The target is 2-amino-4-hydroxy-6-hydroxymethyldihydropteridine pyrophosphokinase from Caldithrix abyssi: MQYWIGLGSNLGDRLENLKLARQALNRFGTIQCSSPVYQTAAWGKKDQPPFLNAVVLLESGLNPFRLLRKLKQTEVRLGRTKSERWGPRKIDLDILEWEGTPVQTSILKIPHPLLKQRVFVLQPMAWIDQQFTFRSGEKIATLLQQLEGHDDCQLLIEKW

And here is our starting design, a 92-residue minibinder: MEFIKKAEKKMEKKSEETLKNALLFFVNQSLDNLEYEEDKEKQKEIKKFLEKIEKEVKSGKISAKSIIREFFKNEEPFEEFLIFLYFLYFDD

Modelled complex:
Amino acid sequence: MQYWIGLGSNLGDRLENLKLARQALNRFGTIQCSSPVYQTAAWGKKDQPPFLNAVVLLESGLNPFRLLRKLKQTEVRLGRTKSERWGPRKIDLDILEWEGTPVQTSILKIPHPLLKQRVFVLQPMAWIDQQFTFRSGEKIATLLQQLEGHDDCQLLIEKW
Amino acid sequence: MEFIKKAEKKMEKKSEETLKNALLFFVNQSLDNLEYEEDKEKQKEIKKFLEKIEKEVKSGKISAKSIIREFFKNEEPFEEFLIFLYFLYFDD
Repeated sequence: MQYWIGLGSNLGDRLENLKLARQALNRFGTIQCSSPVYQTAAWGKKDQPPFLNAVVLLESGLNPFRLLRKLKQTEVRLGRTKSERWGPRKIDLDILEWEGTPVQTSILKIPHPLLKQRVFVLQPMAWIDQQFTFRSGEKIATLLQQLEGHDDCQLLIEKW
Repeated sequence: MEFIKKAEKKMEKKSEETLKNALLFFVNQSLDNLEYEEDKEKQKEIKKFLEKIEKEVKSGKISAKSIIREFFKNEEPFEEFLIFLYFLYFDD
């Protein structure tokens, strides 16, 4: 089954965190494609560093719930930050979409609920598949033209 | 329906630690996803319920297996947990 996996990091060596997370995905399936790494053009709006984001197309034999558990275990393993509270995240791993039937549960929603609103996942997805079409029939290229904040998401590293 | 019955049978064979970890994972992921719930009154009720379950499991006063059996008896809000258990541990 083909999965679209979102990767994000805004703590520590953000690129290394993405590399380690992508390397971990090879244990759960075969990486078909990786997007470039993108950065939001944050103007210091908060106390947090800008995110680096990428998308990976993963072929996996795991069902969505087993994959979710593996992704969350990977987040914990790579984020050895003290557990005291929420701060910047070493790594976020999300299931954005998959080729199976939609999942609508309290623990997992596929397509991701905010998928169509997040330029920082849509741009990497469109890089992988410019012709990507949402389940609604809407094309990703059309949606990206309509979204604001497009200029705040810049391709930073093409090969990683 | 069929995976619910399978989950019931196979749940009885799982260790307390395995069921505790599955239940806590389910609760934590459900809490994280509640921000996407548009009905704020429903959101508050679900949050209160999930936090109660989390406290009970972490306290060790009631086993995770007993809590899960209680869910089966009431069948609410419970099909999602059973679906999760089935696909996590029992789906071939």

The site on the target has two neighbouring parts. One is a helix carrying hydrophobic Phe65 and Leu68 and positively charged Arg66, Arg69 and Lys72, with Asn63 just before it. The other is a stretch of strand and loop running from Thr105, Ser106 and Ile107 to Pro113 and Leu114. The binder meets them with its second helix, which presents side chains from Phe25 to Tyr36, and with its fifth helix and tail, from Glu80 to Asp91.

Every structure and outcome here is computed, by predicting the complex and assessing its interface, and none is measured. Edits are always in the binder, and each mutant is compared with the current lead, which at first is the starting design.

We begin with Ser30Ala/Asn33Gln/Leu88Met, and predicted affinity falls. Ser30 hydrogen-bonds to the target's Ser106, and Asn33 to the backbone of Ser106 and Ile107. Alanine only grazes these residues, and the longer glutamine rests against them without bonding. Met88 still packs on the target's Arg66 and Arg69 but lacks leucine's backbone hydrogen bond, and the binder's Phe87 and Asp91 loosen their hold on Asn63. The lost polar contacts plausibly explain the drop.

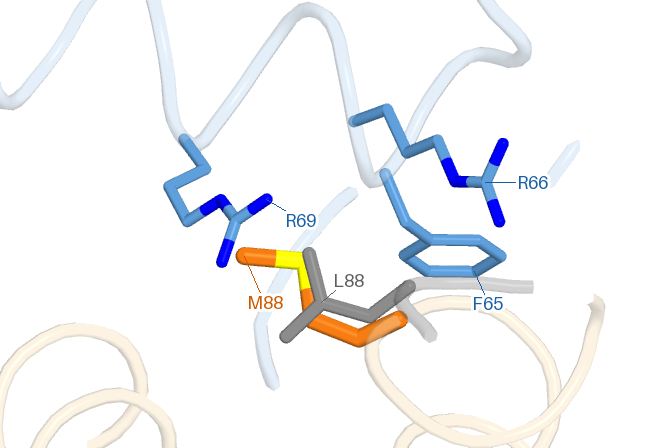
Leu88Met beside the target's Phe65, Arg66 and Arg69, with the old side chain in gray, the new one in orange and target residues in blue. Each close-up shows one of several predicted models, with close polar atoms joined by dashes; the text follows the consensus of the predictions, so the two can differ.

With Phe25Val/Gln29Gly/Asp91Thr, computed binding goes down sharply. In the lead, Phe25 lies across the target's Leu68, Arg69 and Lys72, Gln29 packs on Lys72 and Ile107, and Asp91 hydrogen-bonds to Asn63. The mutant cannot be placed reliably on the target, so we have no new contacts to read. Shrinking side chains a helical turn apart probably leaves a hollow in the interface.

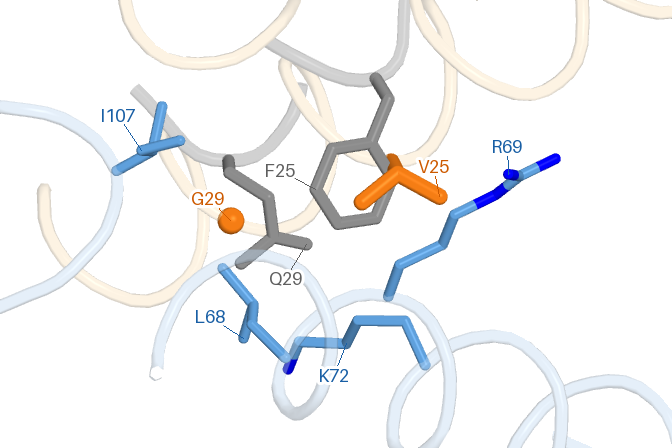
Phe25Val and Gln29Gly with the target's Leu68, Arg69, Lys72 and Ile107.

Glu80Thr/Tyr89Lys/Asp91Gln scores below the current lead, again without a dependable pose. Glu80 had hydrogen-bonded to the target's Ser106, and Tyr89 to its Arg69. Together these edits remove negative charge and add positive charge, which may be unwelcome on a surface rich in arginine.

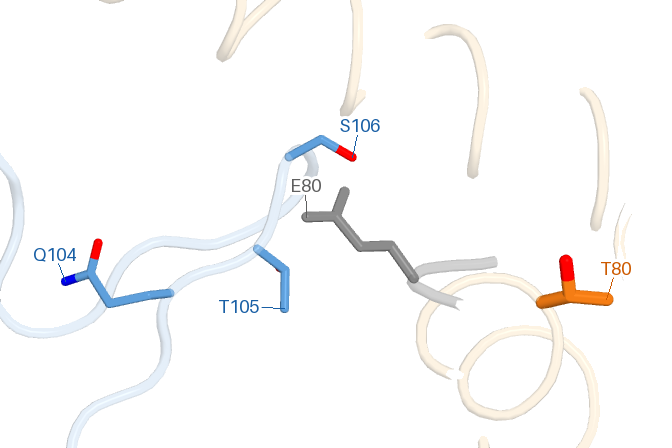
Glu80Thr near the target's Gln104, Thr105 and Ser106, with the mutant laid onto the lead's pose.

Next comes Glu80Tyr/Ile83Trp/Asp91Leu, which is predicted to be harmless but no improvement. Tyr80 packs on the target's Ser106 where glutamate had bonded to it. Trp83 sits on Thr105 and Ser106, whereas isoleucine sat on Phe65, and Leu91 exchanges aspartate's hydrogen bonds for packing on Arg69. The binder's Tyr86 and Phe87 pick up contacts with Phe65 and Ile107, respectively, as its Phe84 gives them up. New packing seems to offset what is lost, and we keep the lead.

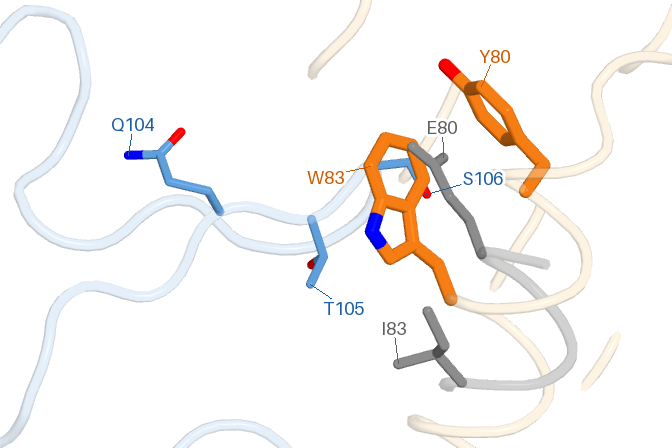
Glu80Tyr and Ile83Trp by the target's Gln104, Thr105 and Ser106, with the old binder laid onto the new pose.

Gln29Lys/Leu88Arg/Asp91Pro is predicted to be very harmful, and its placement is uncertain. Gln29 had packed against the target's Lys72, and Leu88 against Arg66 and Arg69, so both edits would bring like charges together. Repulsion is a reasonable guess, though proline also removes an acid and restricts the tail's backbone.

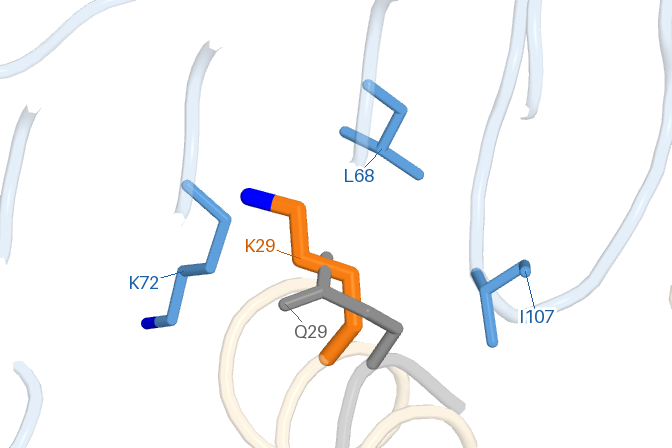
Gln29Lys with the target's Leu68, Lys72 and Ile107.

For Tyr36Leu/Phe90Thr, predicted affinity falls, and no clear binding arrangement emerges. Tyr36 had packed on the target's Pro113 and Leu114, while Phe90 only brushed Arg66. Flat aromatic rings sit well against proline, so leucine may be a poor substitute, but we cannot exclude a part for Phe90.

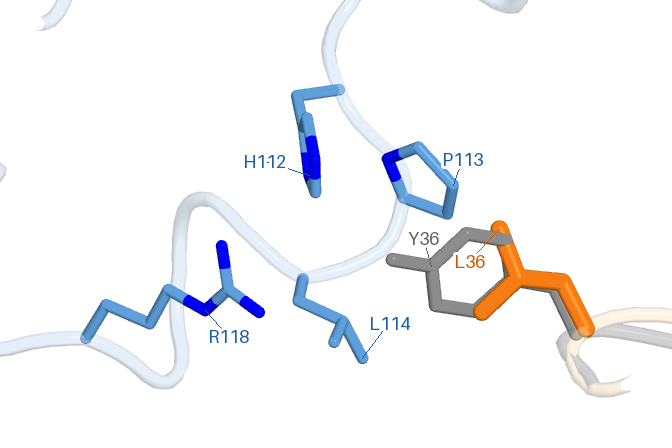
Tyr36Leu with the target's His112, Pro113, Leu114 and Arg118.

Now take Tyr36Phe/Phe87His/Leu88Glu, which scores level with the current lead and does not replace it. Phe36 keeps the ring on the target's Pro113 and Leu114 and also reaches Lys109. Glu88 forms salt bridges with Arg66 and Arg69. Against that, His87 hardly engages the target, where phenylalanine had packed on Asn63 and Phe65. The binder also loses the hydrogen bonds from Ser30 and Tyr89, and Phe84's contact with Phe65. Gains and losses apparently cancel.

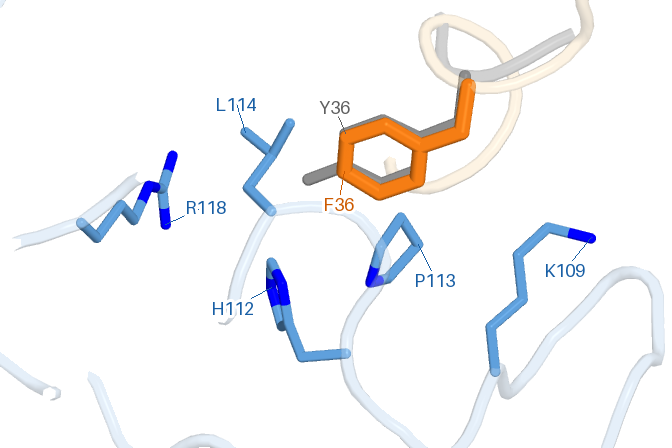
Tyr36Phe with the target's Lys109, His112, Pro113, Leu114 and Arg118.

Gln29Asp/Asn33Met/Phe90Gly scores far below the lead, with no trustworthy pose. An acid near the target's Lys72 might sound attractive, but aspartate is shorter than Gln29 and less suited to packing on Ile107. Methionine cannot reproduce the hydrogen bonds from Asn33 to the target's backbone, and glycine removes a ring from the tail. Any of these could contribute.

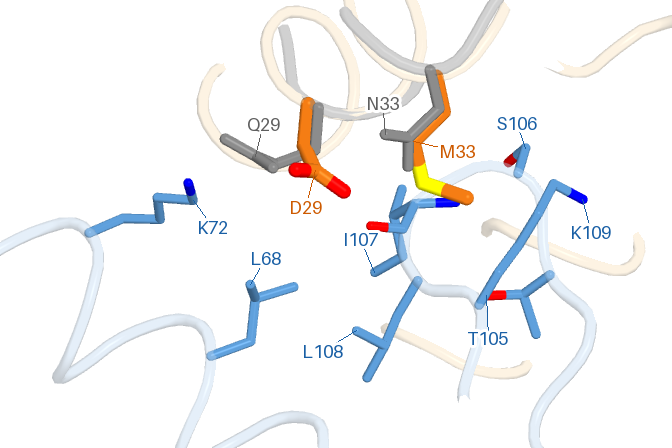
Gln29Asp and Asn33Met by the target's Leu68, Lys72 and Thr105 through Lys109, with the mutant laid onto the lead's pose.

Computed binding goes down for Gln29Ile/Phe87Leu/Tyr89Trp. The edits put branched side chains where Gln29 met the target's Lys72 and Ile107 and where Phe87 met Asn63 and Phe65, and remove the tyrosine hydroxyl facing Arg69. Poorer shape matching is possible, but the modelled complex is too uncertain to show it.

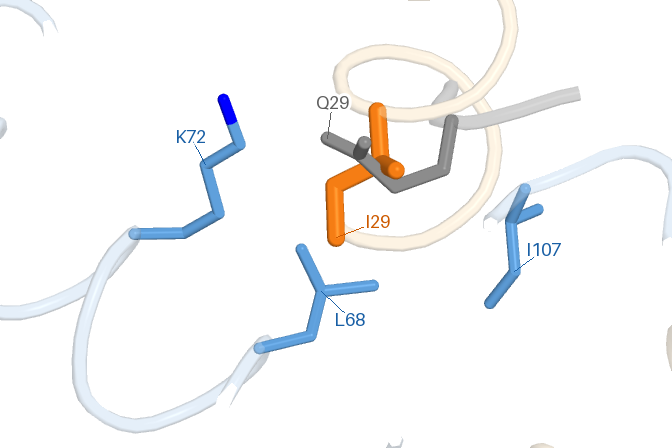
Gln29Ile with the target's Leu68, Lys72 and Ile107.

With Tyr36Asn/Glu80Thr/Tyr89Thr, predicted affinity falls steeply and the binder finds no settled position. Short polar side chains replace longer ones that reached the target's Pro113, Ser106 and Arg69, respectively. These contacts are widely spaced, so the binder may be losing its grip in several places at once.

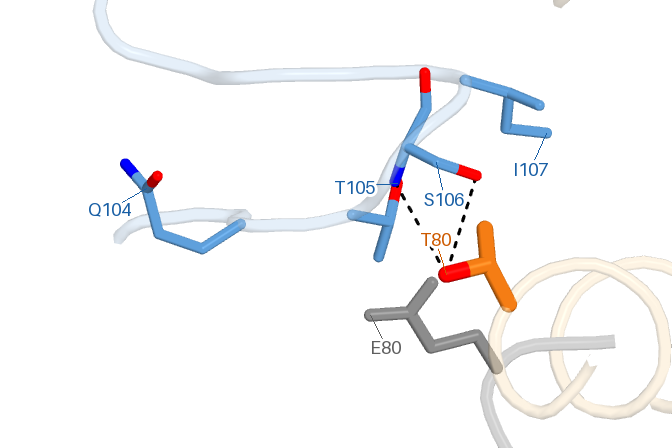
Glu80Thr with the target's Gln104, Thr105, Ser106 and Ile107.

Phe25Pro/Phe87Leu sends computed binding a long way down. Both edits remove a ring from the target's helix, one from around Leu68 and the other from Phe65. Proline also lacks the backbone hydrogen that a helix needs, so it may distort the binder, although we have no reliable structure to check.

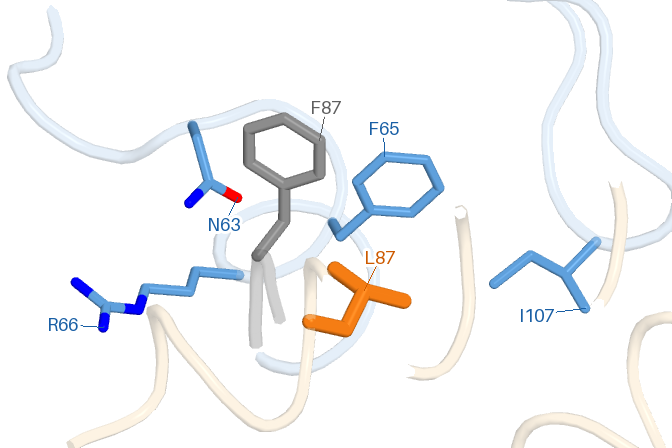
Phe87Leu by the target's Asn63, Phe65, Arg66 and Ile107, with the mutant laid onto the lead's pose.

We turn to Ser30Asp/Asn33Ile/Ile83Phe, which is predicted to be strongly harmful and leaves the pose in doubt. Isoleucine has no polar group to take over Asn33's bonds to the target's backbone. Aspartate brings charge and bulk to the spot where Ser30 met Ser106, and Phe83 enlarges a side chain already touching the target's Phe65. Crowding may compound the lost bonding.

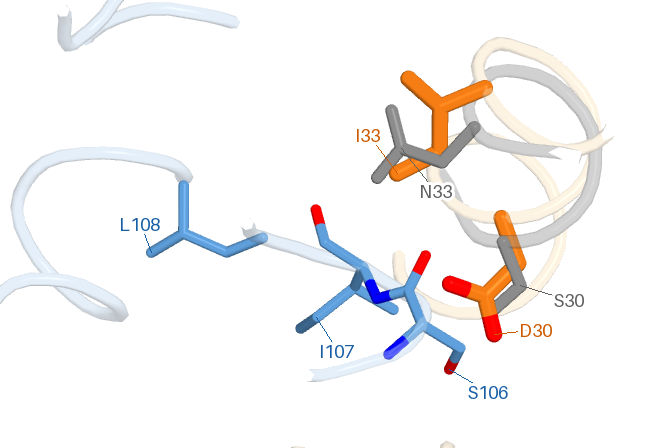
Asn33Ile and Ser30Asp by the target's Ser106, Ile107 and Leu108, with the mutant laid onto the lead's pose.

Gln29Lys/Glu80Leu/Phe90Leu scores far below the current lead. Lysine would again face the target's Lys72, and Leu80 cannot hydrogen-bond to Ser106 through its side chain as glutamate did. With no secure pose, we cannot separate these effects from trimming Phe90.

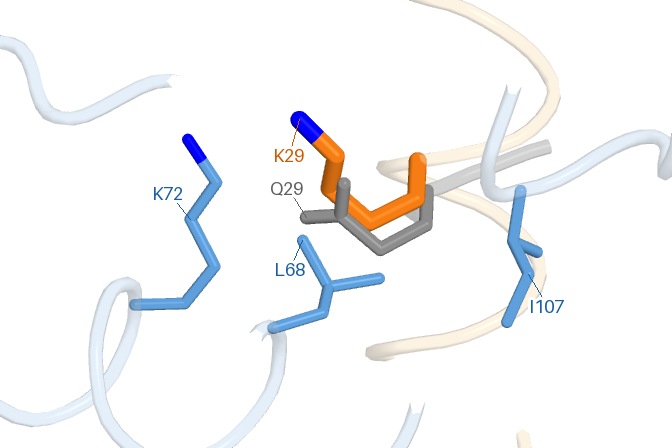
Gln29Lys beside the target's Leu68, Lys72 and Ile107.

For Phe25Leu/Ser30Leu/Asn33Phe, the fall in predicted affinity is large, and the docking is unresolved. Leucine offers less surface than Phe25 did to the target's helix. Meanwhile, bulky hydrophobic groups replace the small polar ones bonded to the target's Ser106 and Ile107. That loop probably needs partners that can approach its backbone closely.

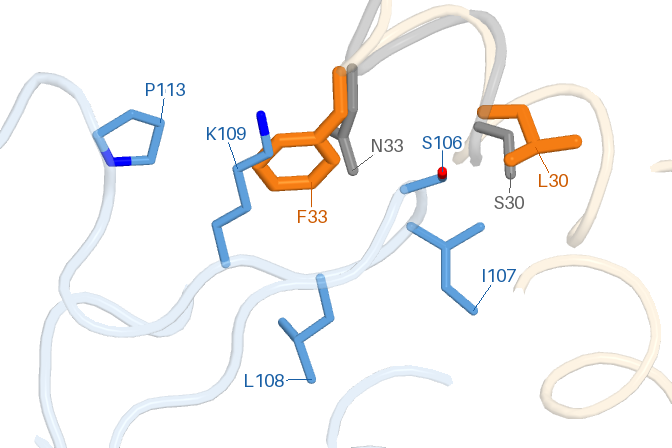
Asn33Phe and Ser30Leu with the target's Ser106 through Lys109 and Pro113.

Phe25Tyr/Glu80Asn/Phe87Leu lowers computed binding greatly. Tyrosine keeps the ring that lay on the target's Leu68, Arg69 and Lys72 but adds a hydroxyl, Asn80 drops the charge beside Ser106, and leucine again replaces the ring on Phe65. The changes look modest, and without a credible pose the contacts do not explain the size of the fall.

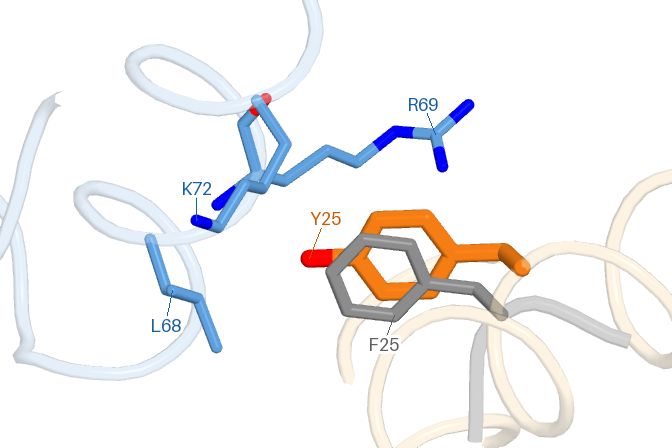
Phe25Tyr with the target's Leu68, Arg69 and Lys72.

Next is Glu80Asp/Phe87Met, and predicted affinity rises. Asp80 keeps glutamate's packing on the target's Thr105 and its hydrogen bond to the Ser106 backbone, though not the bond to the serine side chain. Met87 retains phenylalanine's packing on Asn63 and Phe65 and its backbone bonds to Asn63 and Arg66. Flexible, unbranched methionine may fit more comfortably, but no added contact explains the gain, and neither edit is tested alone. Both go forward in the new lead.

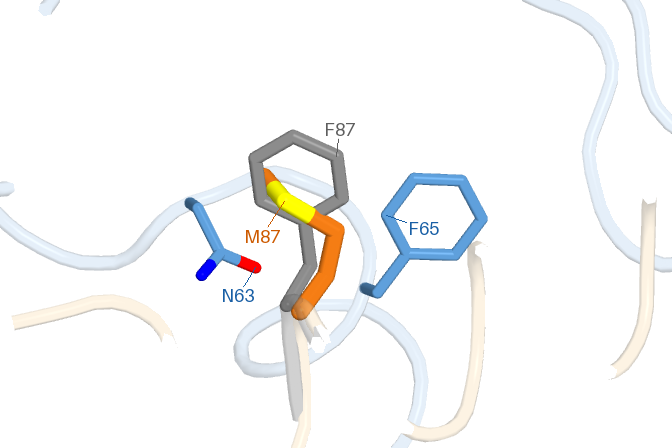
Phe87Met with the target's Asn63 and Phe65.

On that background, Glu35Lys/Pro77Leu/Glu79Gln is predicted to be helpful. None of the old side chains makes lasting contact with the target, and of the new ones only Leu77 skims Ser106. However, the binder's Tyr36 gains a hydrogen bond to the target's His112. The benefit may be indirect, through a small change in how the helices sit. This mutant becomes the current lead.

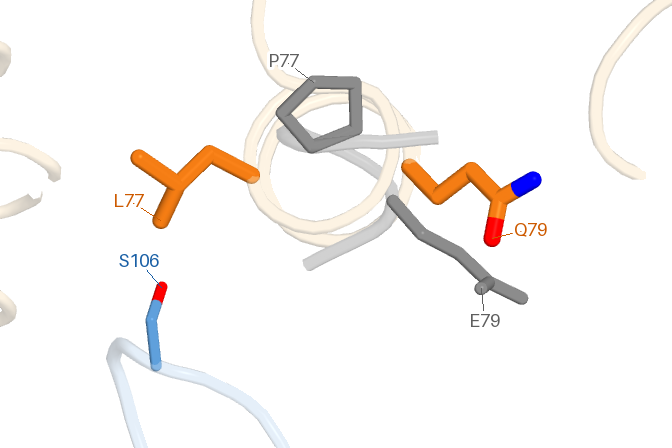
Pro77Leu and Glu79Gln near the target's Ser106, with the old binder laid onto the new pose.

Ser30Ala/Phe78His/Leu88Val scores above that lead, and its edits are kept. Val88 preserves leucine's packing on the target's Arg66 and Arg69 and its backbone bond to Arg66, and adds Phe65. Ala30 gives up serine's hydrogen bond to Ser106, while position 78 stays clear of the target. The binder's Asn33 gains packing on Ile107 and Asp80 on Ser106, as Phe25, Tyr36 and Phe84 lose packing on Ile107, His112 and Phe65, respectively. Repacking may account for the gain. Ser30Ala also appeared in our first mutant, which scored below its lead, so its own effect remains unclear.

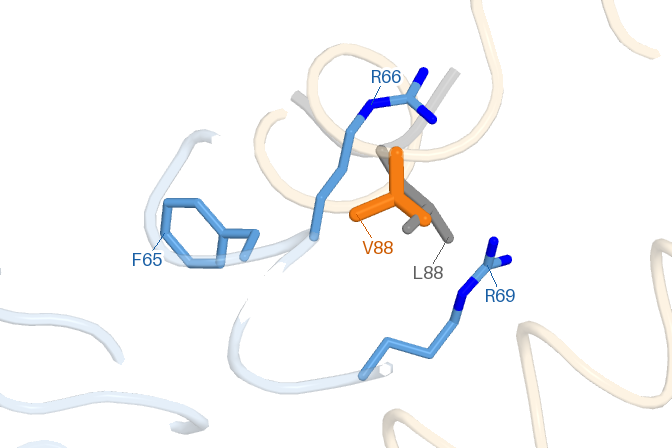
Leu88Val with the target's Phe65, Arg66 and Arg69.

That is our best design, with a confidently modelled interface and predicted binding far above the start. It carries Ser30Ala/Glu35Lys/Pro77Leu/Phe78His/Glu79Gln/Glu80Asp/Phe87Met/Leu88Val: MEFIKKAEKKMEKKSEETLKNALLFFVNQALDNLKYEEDKEKQKEIKKFLEKIEKEVKSGKISAKSIIREFFKNEELHQDFLIFLYMVYFDD

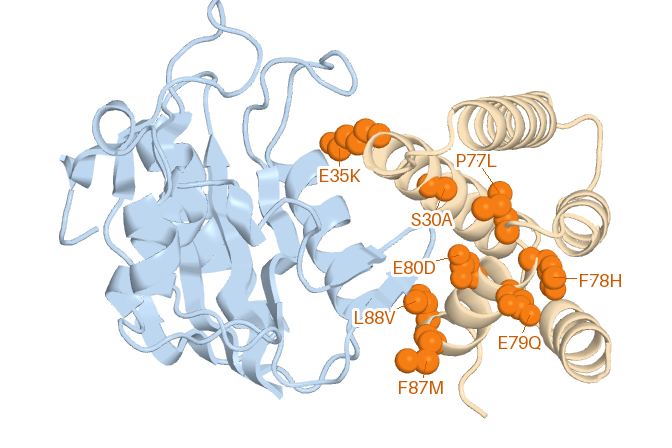
The whole final complex, with the target in pale blue, the binder in pale orange and side chains that differ from the start as orange spheres.

So what does this target want from a binder? Since edits always come in groups, the preferences are inferences. On the binder's second helix, the predictions favor keeping Phe25 and Gln29 against the target's Leu68, Arg69, Lys72 and Ile107, and Asn33 bonded to the Ile107 backbone. Every mutant that changes one of these scores below its lead. Position 30 seems best kept small, and position 36 aromatic against the target's Pro113 and Leu114, with tyrosine also able to bond to His112.

On the fifth helix, they favor a short acid at position 80 for the target's Thr105 and Ser106, although tyrosine is tolerated in one combination. They also favor hydrophobic cover for its Phe65 and Ile107, supplied by the binder's Ile83, Phe84, Met87 and Val88 alongside Phe26. The target's arginines suit polar and acidic partners, with the binder's Tyr89 bonding to Arg69 and Asp91 forming a salt bridge with Arg66, though neither contact appears indispensable.

What the predictions discourage is positive charge facing the target's Arg66, Arg69 and Lys72, bulky side chains at binder positions 30 and 33, leucine at 87, and removal of the rings at 25, 36 or 90.